One lysine on the target, a 2'-5' RNA ligase from Cyanophyceae, meets all three binding loops (CDRs) of our starting nanobody.

Target: MISTEPTLYFIALLPPEAIQEEVTGYKQHFAENYQTRQALKSPPHVTLQPPFEWEVQKQGLLEEFLRGFAEVRAPVPMVLSGFGSFPPRVVYINVKKTPELLLFQSELATDLNSSLGIYDPKSKGRSFSPHMTIAFKDLRRHHFNMGWAEFKDRELYYECSSSHLTLLVFQDRRWHICGQFPLKAQVAQPLAEPN

Starting nanobody: EVQLVESGGGLVQPGRSLTLSCAASGFTFYTAYMGWYRQAPGKQRELVAAIDFEGTDYADSVKGRFTISRDNAKNSIYLQMNSLRPEDTALYYCAATYDWLLPSNYYWGQGTQVTVSS

Folding the sequences together gives this model.
Amino acid sequence: MISTEPTLYFIALLPPEAIQEEVTGYKQHFAENYQTRQALKSPPHVTLQPPFEWEVQKQGLLEEFLRGFAEVRAPVPMVLSGFGSFPPRVVYINVKKTPELLLFQSELATDLNSSLGIYDPKSKGRSFSPHMTIAFKDLRRHHFNMGWAEFKDRELYYECSSSHLTLLVFQDRRWHICGQFPLKAQVAQPLAEPN
Amino acid sequence: EVQLVESGGGLVQPGRSLTLSCAASGFTFYTAYMGWYRQAPGKQRELVAAIDFEGTDYADSVKGRFTISRDNAKNSIYLQMNSLRPEDTALYYCAATYDWLLPSNYYWGQGTQVTVSS
Repeated sequence: MISTEPTLYFIALLPPEAIQEEVTGYKQHFAENYQTRQALKSPPHVTLQPPFEWEVQKQGLLEEFLRGFAEVRAPVPMVLSGFGSFPPRVVYINVKKTPELLLFQSELATDLNSSLGIYDPKSKGRSFSPHMTIAFKDLRRHHFNMGWAEFKDRELYYECSSSHLTLLVFQDRRWHICGQFPLKAQVAQPLAEPN
Repeated sequence: EVQLVESGGGLVQPGRSLTLSCAASGFTFYTAYMGWYRQAPGKQRELVAAIDFEGTDYADSVKGRFTISRDNAKNSIYLQMNSLRPEDTALYYCAATYDWLLPSNYYWGQGTQVTVSS
């Protein structure tokens, strides 16, 4: 029974479109072969801020904050390298903990808290562990064992970047992109005069 | 601190009904993924039913007989168990995860015993 639910958002980095298409293919493969569909409710992403409540009539304040945060920062490099799991129920693509990604997430989390009061106090002492989920929640142990055996040694390697900070909203039992905020290229510095 | 407190277990005859309750505290309840698991003697712990803001999920063995529900005002989930069978006998655990950054971290209650016997 669910009659009224608060509006939920989360904030993420999405990989380039070609990689999104490939990753969606993995999610579809798990749905078809391992009876797990929950990962299909969102586009491929790396979560930076997990789901939080926000008033829909104040979405503009959230968008303004995210645009301002994004416009002074460069695209975020991401390194996707192989597959991982959190037994017995999660299969994901490994995202390396690069300094750029870790700093970006840390600054975002800090500024969300200080500017908008958005944070999860129950996450004390837990570190950011970036990953790109392809199966979770409704993946059962038997199917996890089969799917993980198929994917554990599969090669995947991409060096790419995310050019936008993405805001998603939960509507109609799915996550929809409701904002994408360009990560501006670094401000060009004047060249030093030749020696 | 995270706390999950189960209640409602007991001894019942086959074909009868029982409602389990789990009161939760110490985390953001609405966004949590919560569920009921059970463990019969000598068997692995298995999912019975789960619920979050996106929907519900059920083990095949209980579909049509068991219903999970959520009351956000009381920070509680419930398991309505109808048409109980002897094979439903188990220790039933409430479980939750709220950490989307580390989805493998589950919190568990102490369990409540359900025994279905003549």

Every structure and outcome here is a computed prediction, not a laboratory measurement. Numbering runs sequentially along each chain, without an antibody scheme. Mutated residues are the binder's, and the partners they touch are the target's.

## Tyr33→Trp

Problem: In CDR1, Tyr33 rests against that lysine, Lys137. What verdict would you give Tyr33→Trp?

Solution: Unfavourable; predicted binding drops. No reliable pose emerges, but the larger ring may fit poorly. The starting design remains our baseline, the best so far.

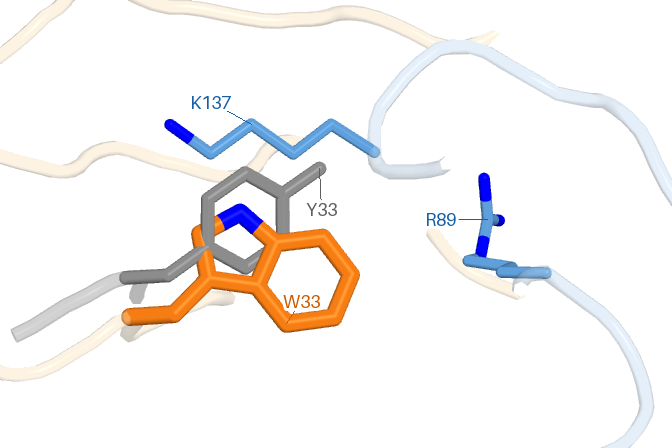
Tyr33→Trp, with the old side chain gray, the new one orange, and target Arg89 and Lys137 blue. Here and below, any dashes link polar atoms that lie close in one sampled model; some don't hold up in repeat predictions, and the text doesn't count them.

## Tyr33→Arg/Leu101→Glu

Problem: Tyr33 touches Lys137, and CDR3's Leu101 touches Phe128. How would affinity compare after Tyr33→Arg/Leu101→Glu?

Solution: Predicted affinity is roughly unchanged. The pose shifts, and Glu101 hydrogen-bonds to His45, His131 and Thr133. Repulsion between Arg33 and target Lys137 may offset those bonds.

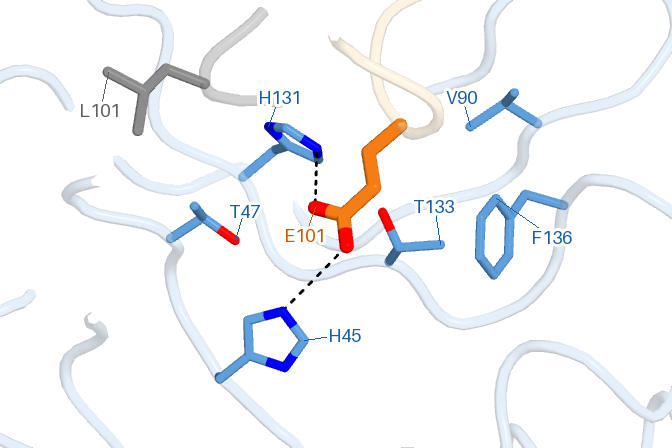
Leu101→Glu near target His45, His131 and Thr133, with the old binder overlaid on the new pose.

## Leu101→Thr/Asn105→Trp

Problem: In CDR3, Leu101 meets Phe128 and Asn105 grazes Arg126. Does Leu101→Thr/Asn105→Trp strengthen binding?

Solution: No, modelled binding weakens. The pose is uncertain, and neither mutation can be singled out.

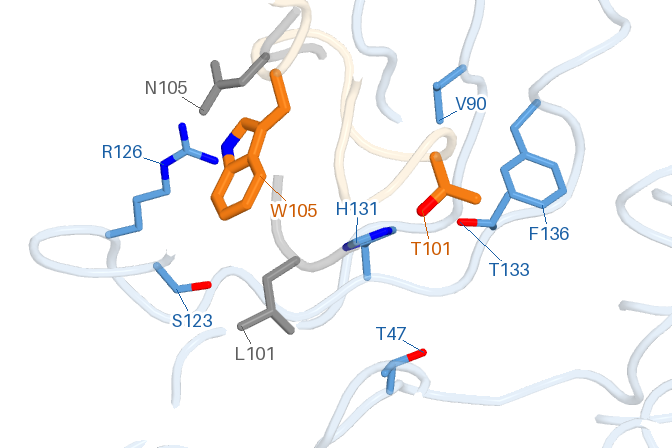
Leu101→Thr/Asn105→Trp laid onto the earlier pose, near target Arg126 and His131.

## Ser104→Leu

Problem: CDR3's Ser104 lies against Phe86. With only Ser104→Leu, would binding stay the same?

Solution: No, it is predicted to increase. Leucine reaches both Phe86 and Val90, probably covering this hydrophobic patch better than small, polar serine. This mutant becomes the baseline.

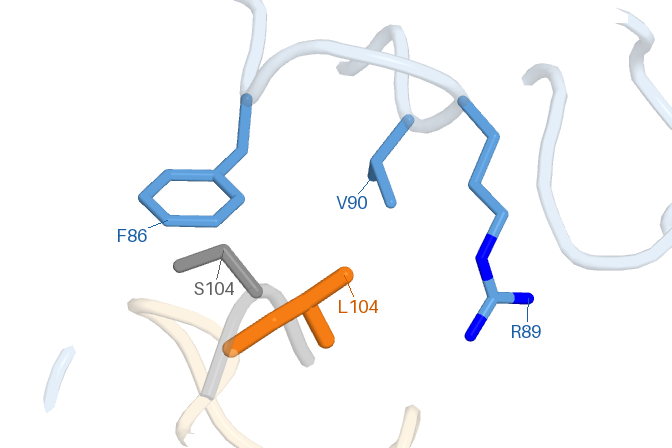
Ser104→Leu beside target Phe86, Arg89 and Val90.

## Thr31→Tyr/Tyr106→Glu

Problem: CDR1's Thr31 touches Leu8, while CDR3's Tyr106 hydrogen-bonds to Arg89. How would you characterise Thr31→Tyr/Tyr106→Glu?

Solution: Predicted binding is severely impaired. With no dependable pose, crowding at 31 and the lost ring at 106 are only possible explanations.

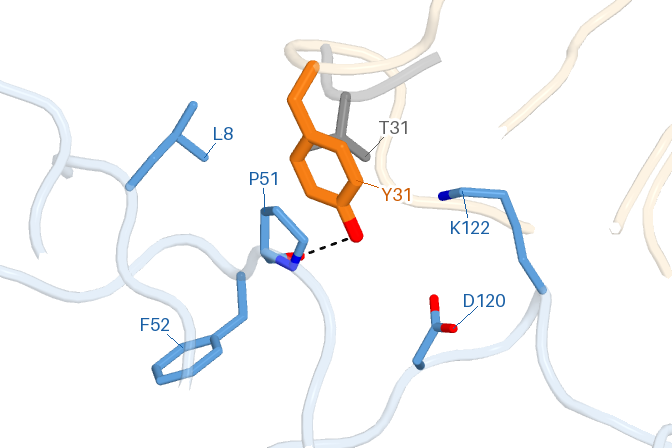
Thr31→Tyr near target Leu8, Pro51 and Lys122.

## Pro103→Leu

Problem: CDR3's Pro103 contacts Phe86, and its backbone hydrogen-bonds to Arg126. What is your verdict on Pro103→Leu?

Solution: Neutral; computed binding is flat. Leucine meets Arg89 and Lys137 instead, apparently an even trade. The baseline keeps proline.

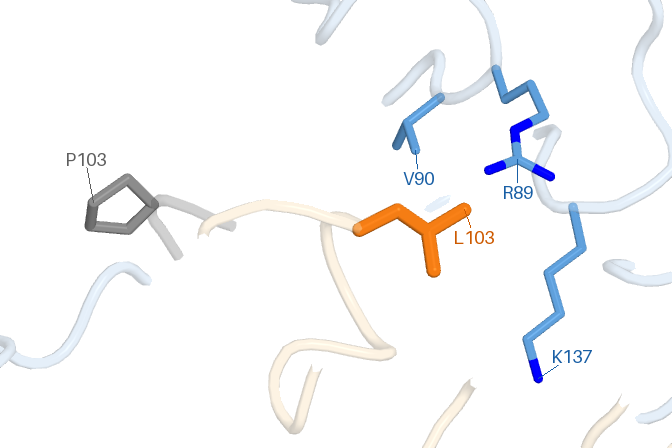
Pro103→Leu near target Arg89, Val90 and Lys137, with the old binder overlaid on the new pose.

## Tyr98→Leu

Problem: CDR3's Tyr98 lies against Pro50, Asp120 and Lys122. Imagine Tyr98→Leu alone: how would affinity compare?

Solution: Predicted affinity is far lower. Leucine retains only Lys122, and binder Trp100 loses target Phe10, suggesting that the ring supports this arrangement of the loop.

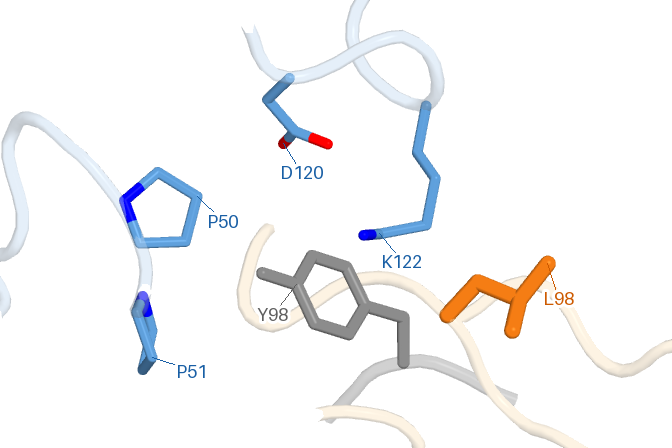
Tyr98→Leu beside target Pro50, Asp120 and Lys122.

## Asn105→Phe

Problem: Asn105 only brushes Arg126. Does Asn105→Phe bring stronger binding?

Solution: No, modelled binding weakens sharply. Phenylalanine settles against Arg126, but binder Thr28 and Glu54 lose backbone hydrogen bonds to the target. Accommodating the ring may disturb distant contacts.

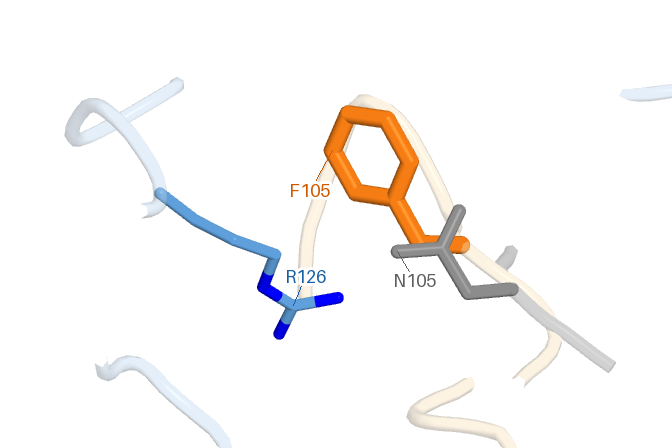
Asn105→Phe beside target Arg126.

## Phe53→Ile/Leu104→Trp

Problem: CDR2's Phe53 nestles among Leu8, Phe170 and Trp175, while Leu104 covers Phe86 and Val90. Would Phe53→Ile/Leu104→Trp leave binding unchanged?

Solution: No, predicted binding falls steeply, and no trustworthy pose emerges. Either hydrophobic patch may need a particular shape as well as a nonpolar partner.

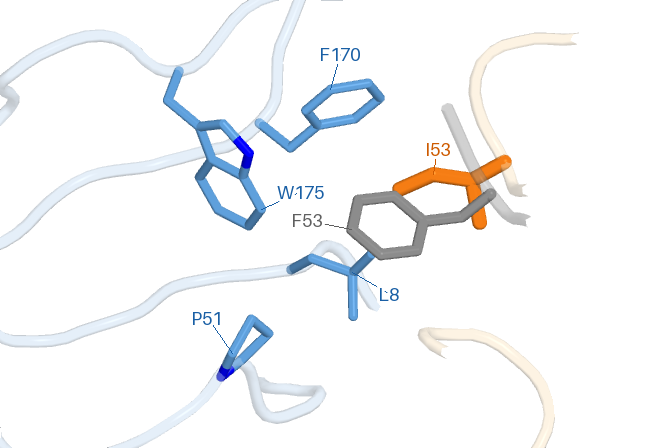
Phe53→Ile among target Leu8, Pro51, Phe170 and Trp175.

## Thr28→Val/Tyr30→Gly

Problem: In CDR1, Thr28's backbone hydrogen-bonds to Lys122; Tyr30 bonds to Glu5 and touches Pro6 and Leu8. How would you characterise Thr28→Val/Tyr30→Gly?

Solution: Computed binding is greatly impaired. Val28 keeps the backbone bond and adds Pro121, whereas Gly30 makes no lasting contact, so losing tyrosine seems the likelier cause.

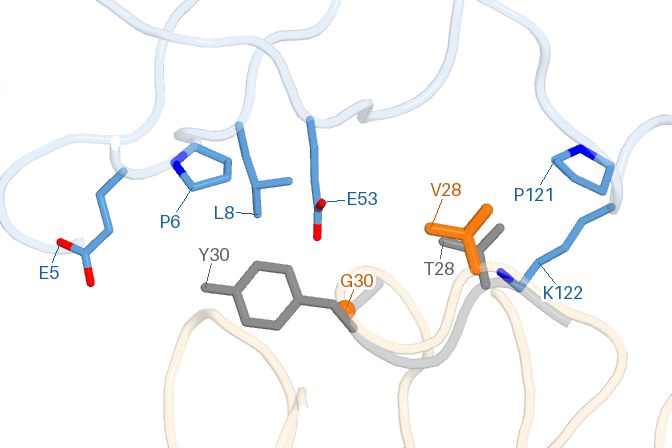
Thr28→Val/Tyr30→Gly near target Glu5, Pro6, Leu8 and Lys122.

## Asp57→Asn

Problem: CDR2's Asp57 forms a salt bridge with Arg140. What verdict would you give Asp57→Asn?

Solution: Favourable; predicted binding rises, giving a new baseline. Asparagine only skims Lys137, Asp138 and Arg140, while binder Asp99 gains a hydrogen bond to Lys137's backbone. Removing negative charge near target Asp138 may outweigh the lost bridge.

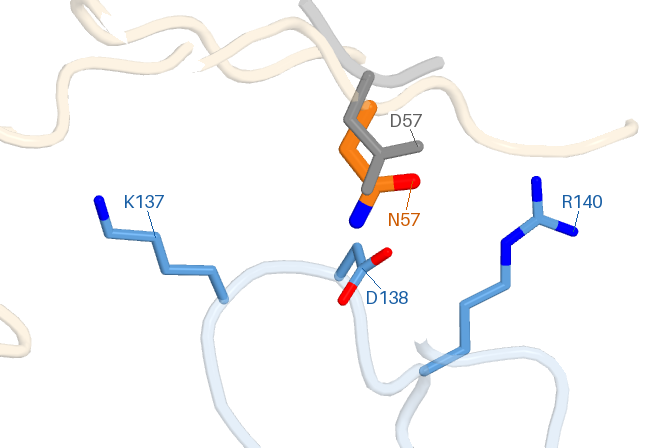
Asp57→Asn beside target Lys137, Asp138 and Arg140.

## Leu102→Thr

Problem: CDR3's Leu102 contacts Phe86, Val90, Tyr92 and His131, and its backbone bonds to Arg126. How would affinity compare with only Leu102→Thr?

Solution: Modelled affinity is much lower. Threonine merely grazes Ser127, Ser129 and His131, probably leaving the hydrophobic patch underfilled.

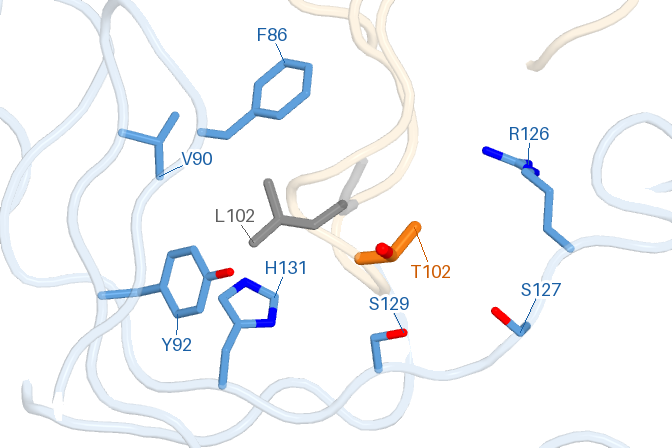
Leu102→Thr near target Phe86, Val90, Tyr92 and His131.

## Leu101→Asp/Leu102→Thr

Problem: Leu101 now touches Lys122, Ser123 and Arg126, while Leu102 covers the Phe86 patch. Does Leu101→Asp/Leu102→Thr strengthen binding?

Solution: No, predicted binding is far weaker. Asp101 touches Phe136, and Thr102 only His131. The threonine, damaging alone, could account for this.

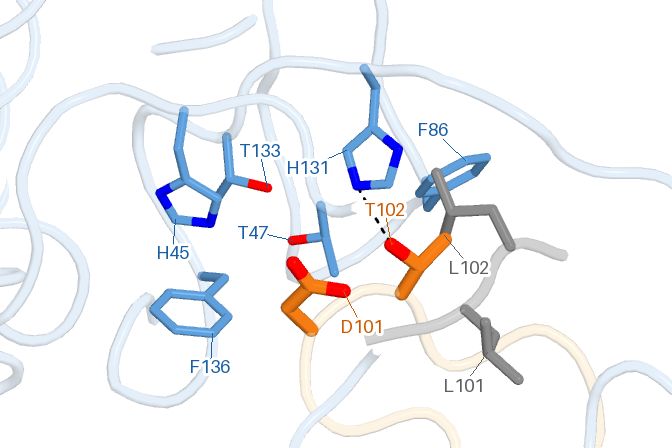
Leu101→Asp/Leu102→Thr near target His131 and Phe136, with the old binder overlaid on the new pose.

## Thr28→Asn/Leu102→Thr

Problem: Thr28's backbone bonds to Lys122, and Leu102 sits on the Phe86 patch. Would binding stay the same with Thr28→Asn/Leu102→Thr?

Solution: No, it is expected to drop heavily. Asn28 brushes Glu53 and Pro121, and Thr102 brushes Ser127 and Ser129. Lost leucine packing is again a plausible cause.

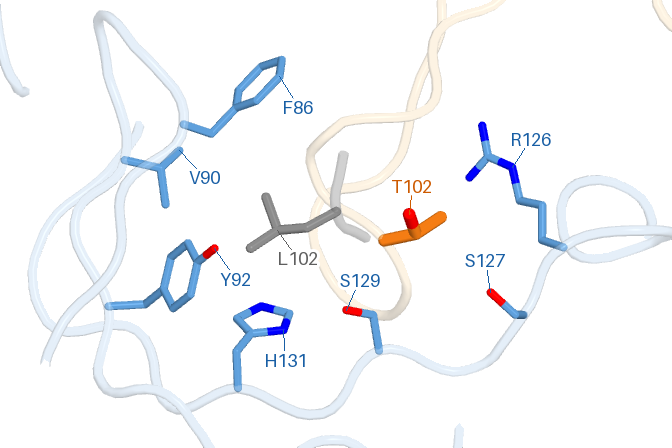
Leu102→Thr near target Phe86, Ser127 and Ser129.

## Leu101→Glu

Problem: Leu101 rests against Lys122, Ser123 and Arg126. How would you characterise Leu101→Glu alone?

Solution: Predicted binding is impaired. Glutamate hydrogen-bonds to His45, Thr47 and His131, but binder Thr31 and Tyr33 lose bonds to the target. The new bonds may not repay those losses and the cost of stripping water from a charge.

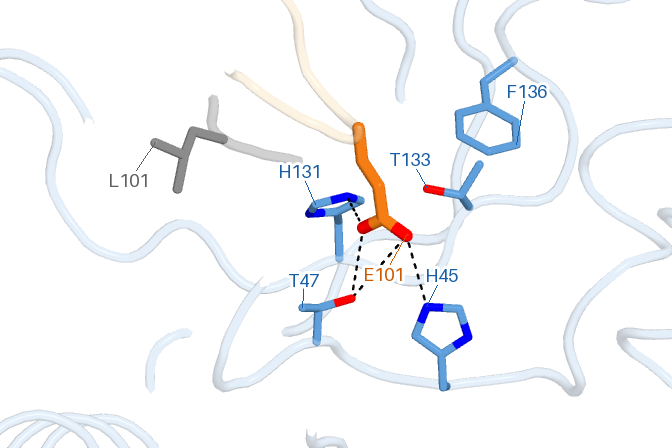
Leu101→Glu near target His45, Thr47 and His131, with the old binder overlaid on the new pose.

## Leu102→Thr/Pro103→Leu

Problem: Leu102 and Pro103 both touch Phe86 and make backbone bonds to Arg126. What is your verdict on Leu102→Thr/Pro103→Leu?

Solution: Favourable; computed binding goes up, and both mutations join the baseline. Thr102 touches Phe86, while Leu103 spans Arg89, Val90 and Lys137. Separately, the first is harmful and the second neutral on an earlier baseline. Perhaps removing proline frees the loop, letting Leu103 supply packing that position 102 gives up.

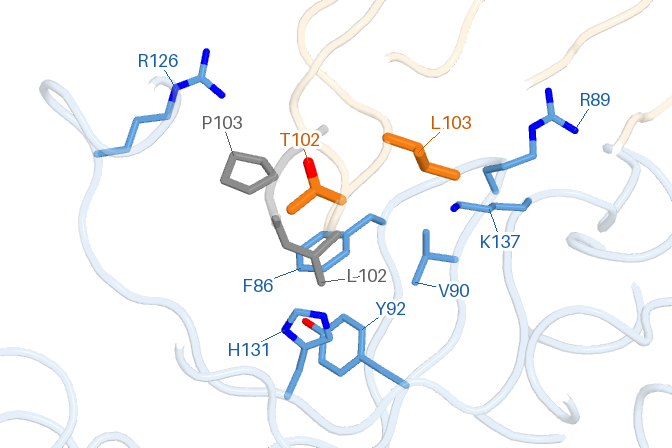
Leu102→Thr/Pro103→Leu near target Phe86, Arg89, Val90 and Lys137.

## Tyr98→Leu/Leu101→Asp

Problem: Tyr98 now touches just Lys122, while Leu101 meets Thr47, Pro50 and His131. Imagine Tyr98→Leu/Leu101→Asp: how would affinity compare?

Solution: Predicted affinity is higher, and this becomes the baseline. Leu98 meets Pro121, Asp101 makes a backbone hydrogen bond with His131, and binder Trp100 gains Phe10, Thr47 and Pro50. Both mutations appear in earlier losing mutants. In the altered loop, tyrosine may matter less and Trp100 may inherit Leu101's space, though neither contribution is isolated.

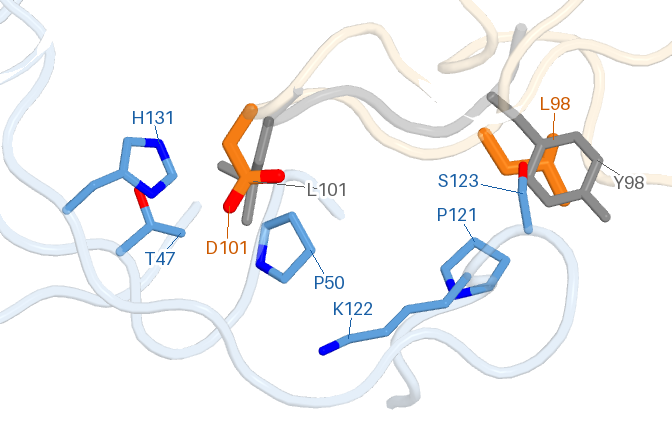
Tyr98→Leu/Leu101→Asp near target Thr47, Pro50, Pro121 and His131.

## Thr102→Ile/Leu104→Ile

Problem: Thr102 and Leu104 both lean on Phe86. Does Thr102→Ile/Leu104→Ile bring stronger binding?

Solution: No, modelled binding weakens. Ile102 keeps Phe86, Ile104 scarcely reaches it, and binder Trp100 loses Phe10 and Thr47. The changed shapes may unseat the loop.

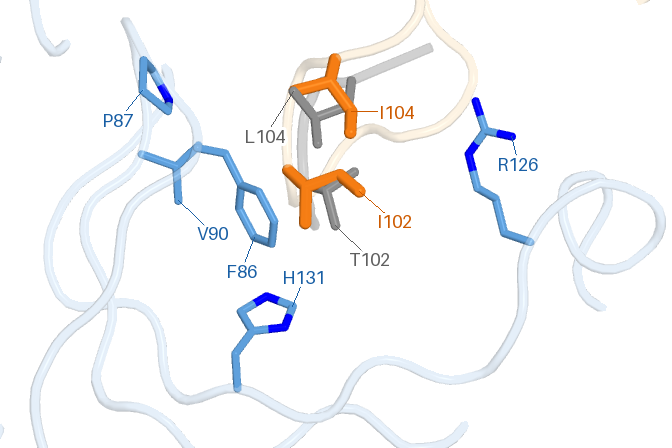
Thr102→Ile/Leu104→Ile near target Phe86, Pro87 and Val90.

## What the target wants

The best design carries Asp57→Asn/Tyr98→Leu/Leu101→Asp/Leu102→Thr/Pro103→Leu/Ser104→Leu. It is predicted to bind far better than the start, with a confidently modelled interface.

Final nanobody: EVQLVESGGGLVQPGRSLTLSCAASGFTFYTAYMGWYRQAPGKQRELVAAIDFEGTNYADSVKGRFTISRDNAKNSIYLQMNSLRPEDTALYYCAATLDWDTLLNYYWGQGTQVTVSS

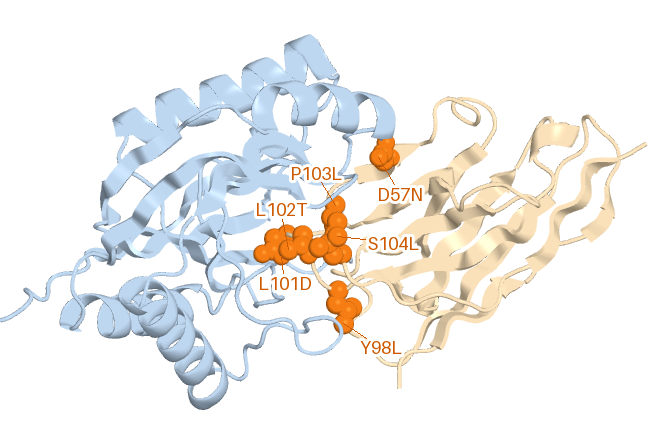
The final complex, target pale blue and binder pale orange, with side chains that differ from the start as orange spheres.

The predictions favour aromatic anchors on the binder: Tyr30 against target Pro6 and Leu8, Phe53 against Leu8, Phe170 and Trp175, and Trp100 against Phe10, Pro50 and Pro51. The binder's acids pair with the target's bases: Asp52 and Glu54 with Lys137, Asp60 with Arg140, and Asp99 with Arg126. Binder position 57, near target Asp138, fares better as neutral asparagine.

For the target's Phe86 and Val90 patch, the predictions favour leucine at binder position 104 and another at 102 or 103. Binder Thr102 succeeds only alongside Leu103, and Leu98 and Asp101 only as a pair in that altered loop.

The predictions discourage bulkier rings at binder positions 33 and 105, glutamate alone at 101, and combinations that strip the rings from 30, 53 or 106. Above all, they favour judging CDR3 residues together, since the value of each depends on its neighbours.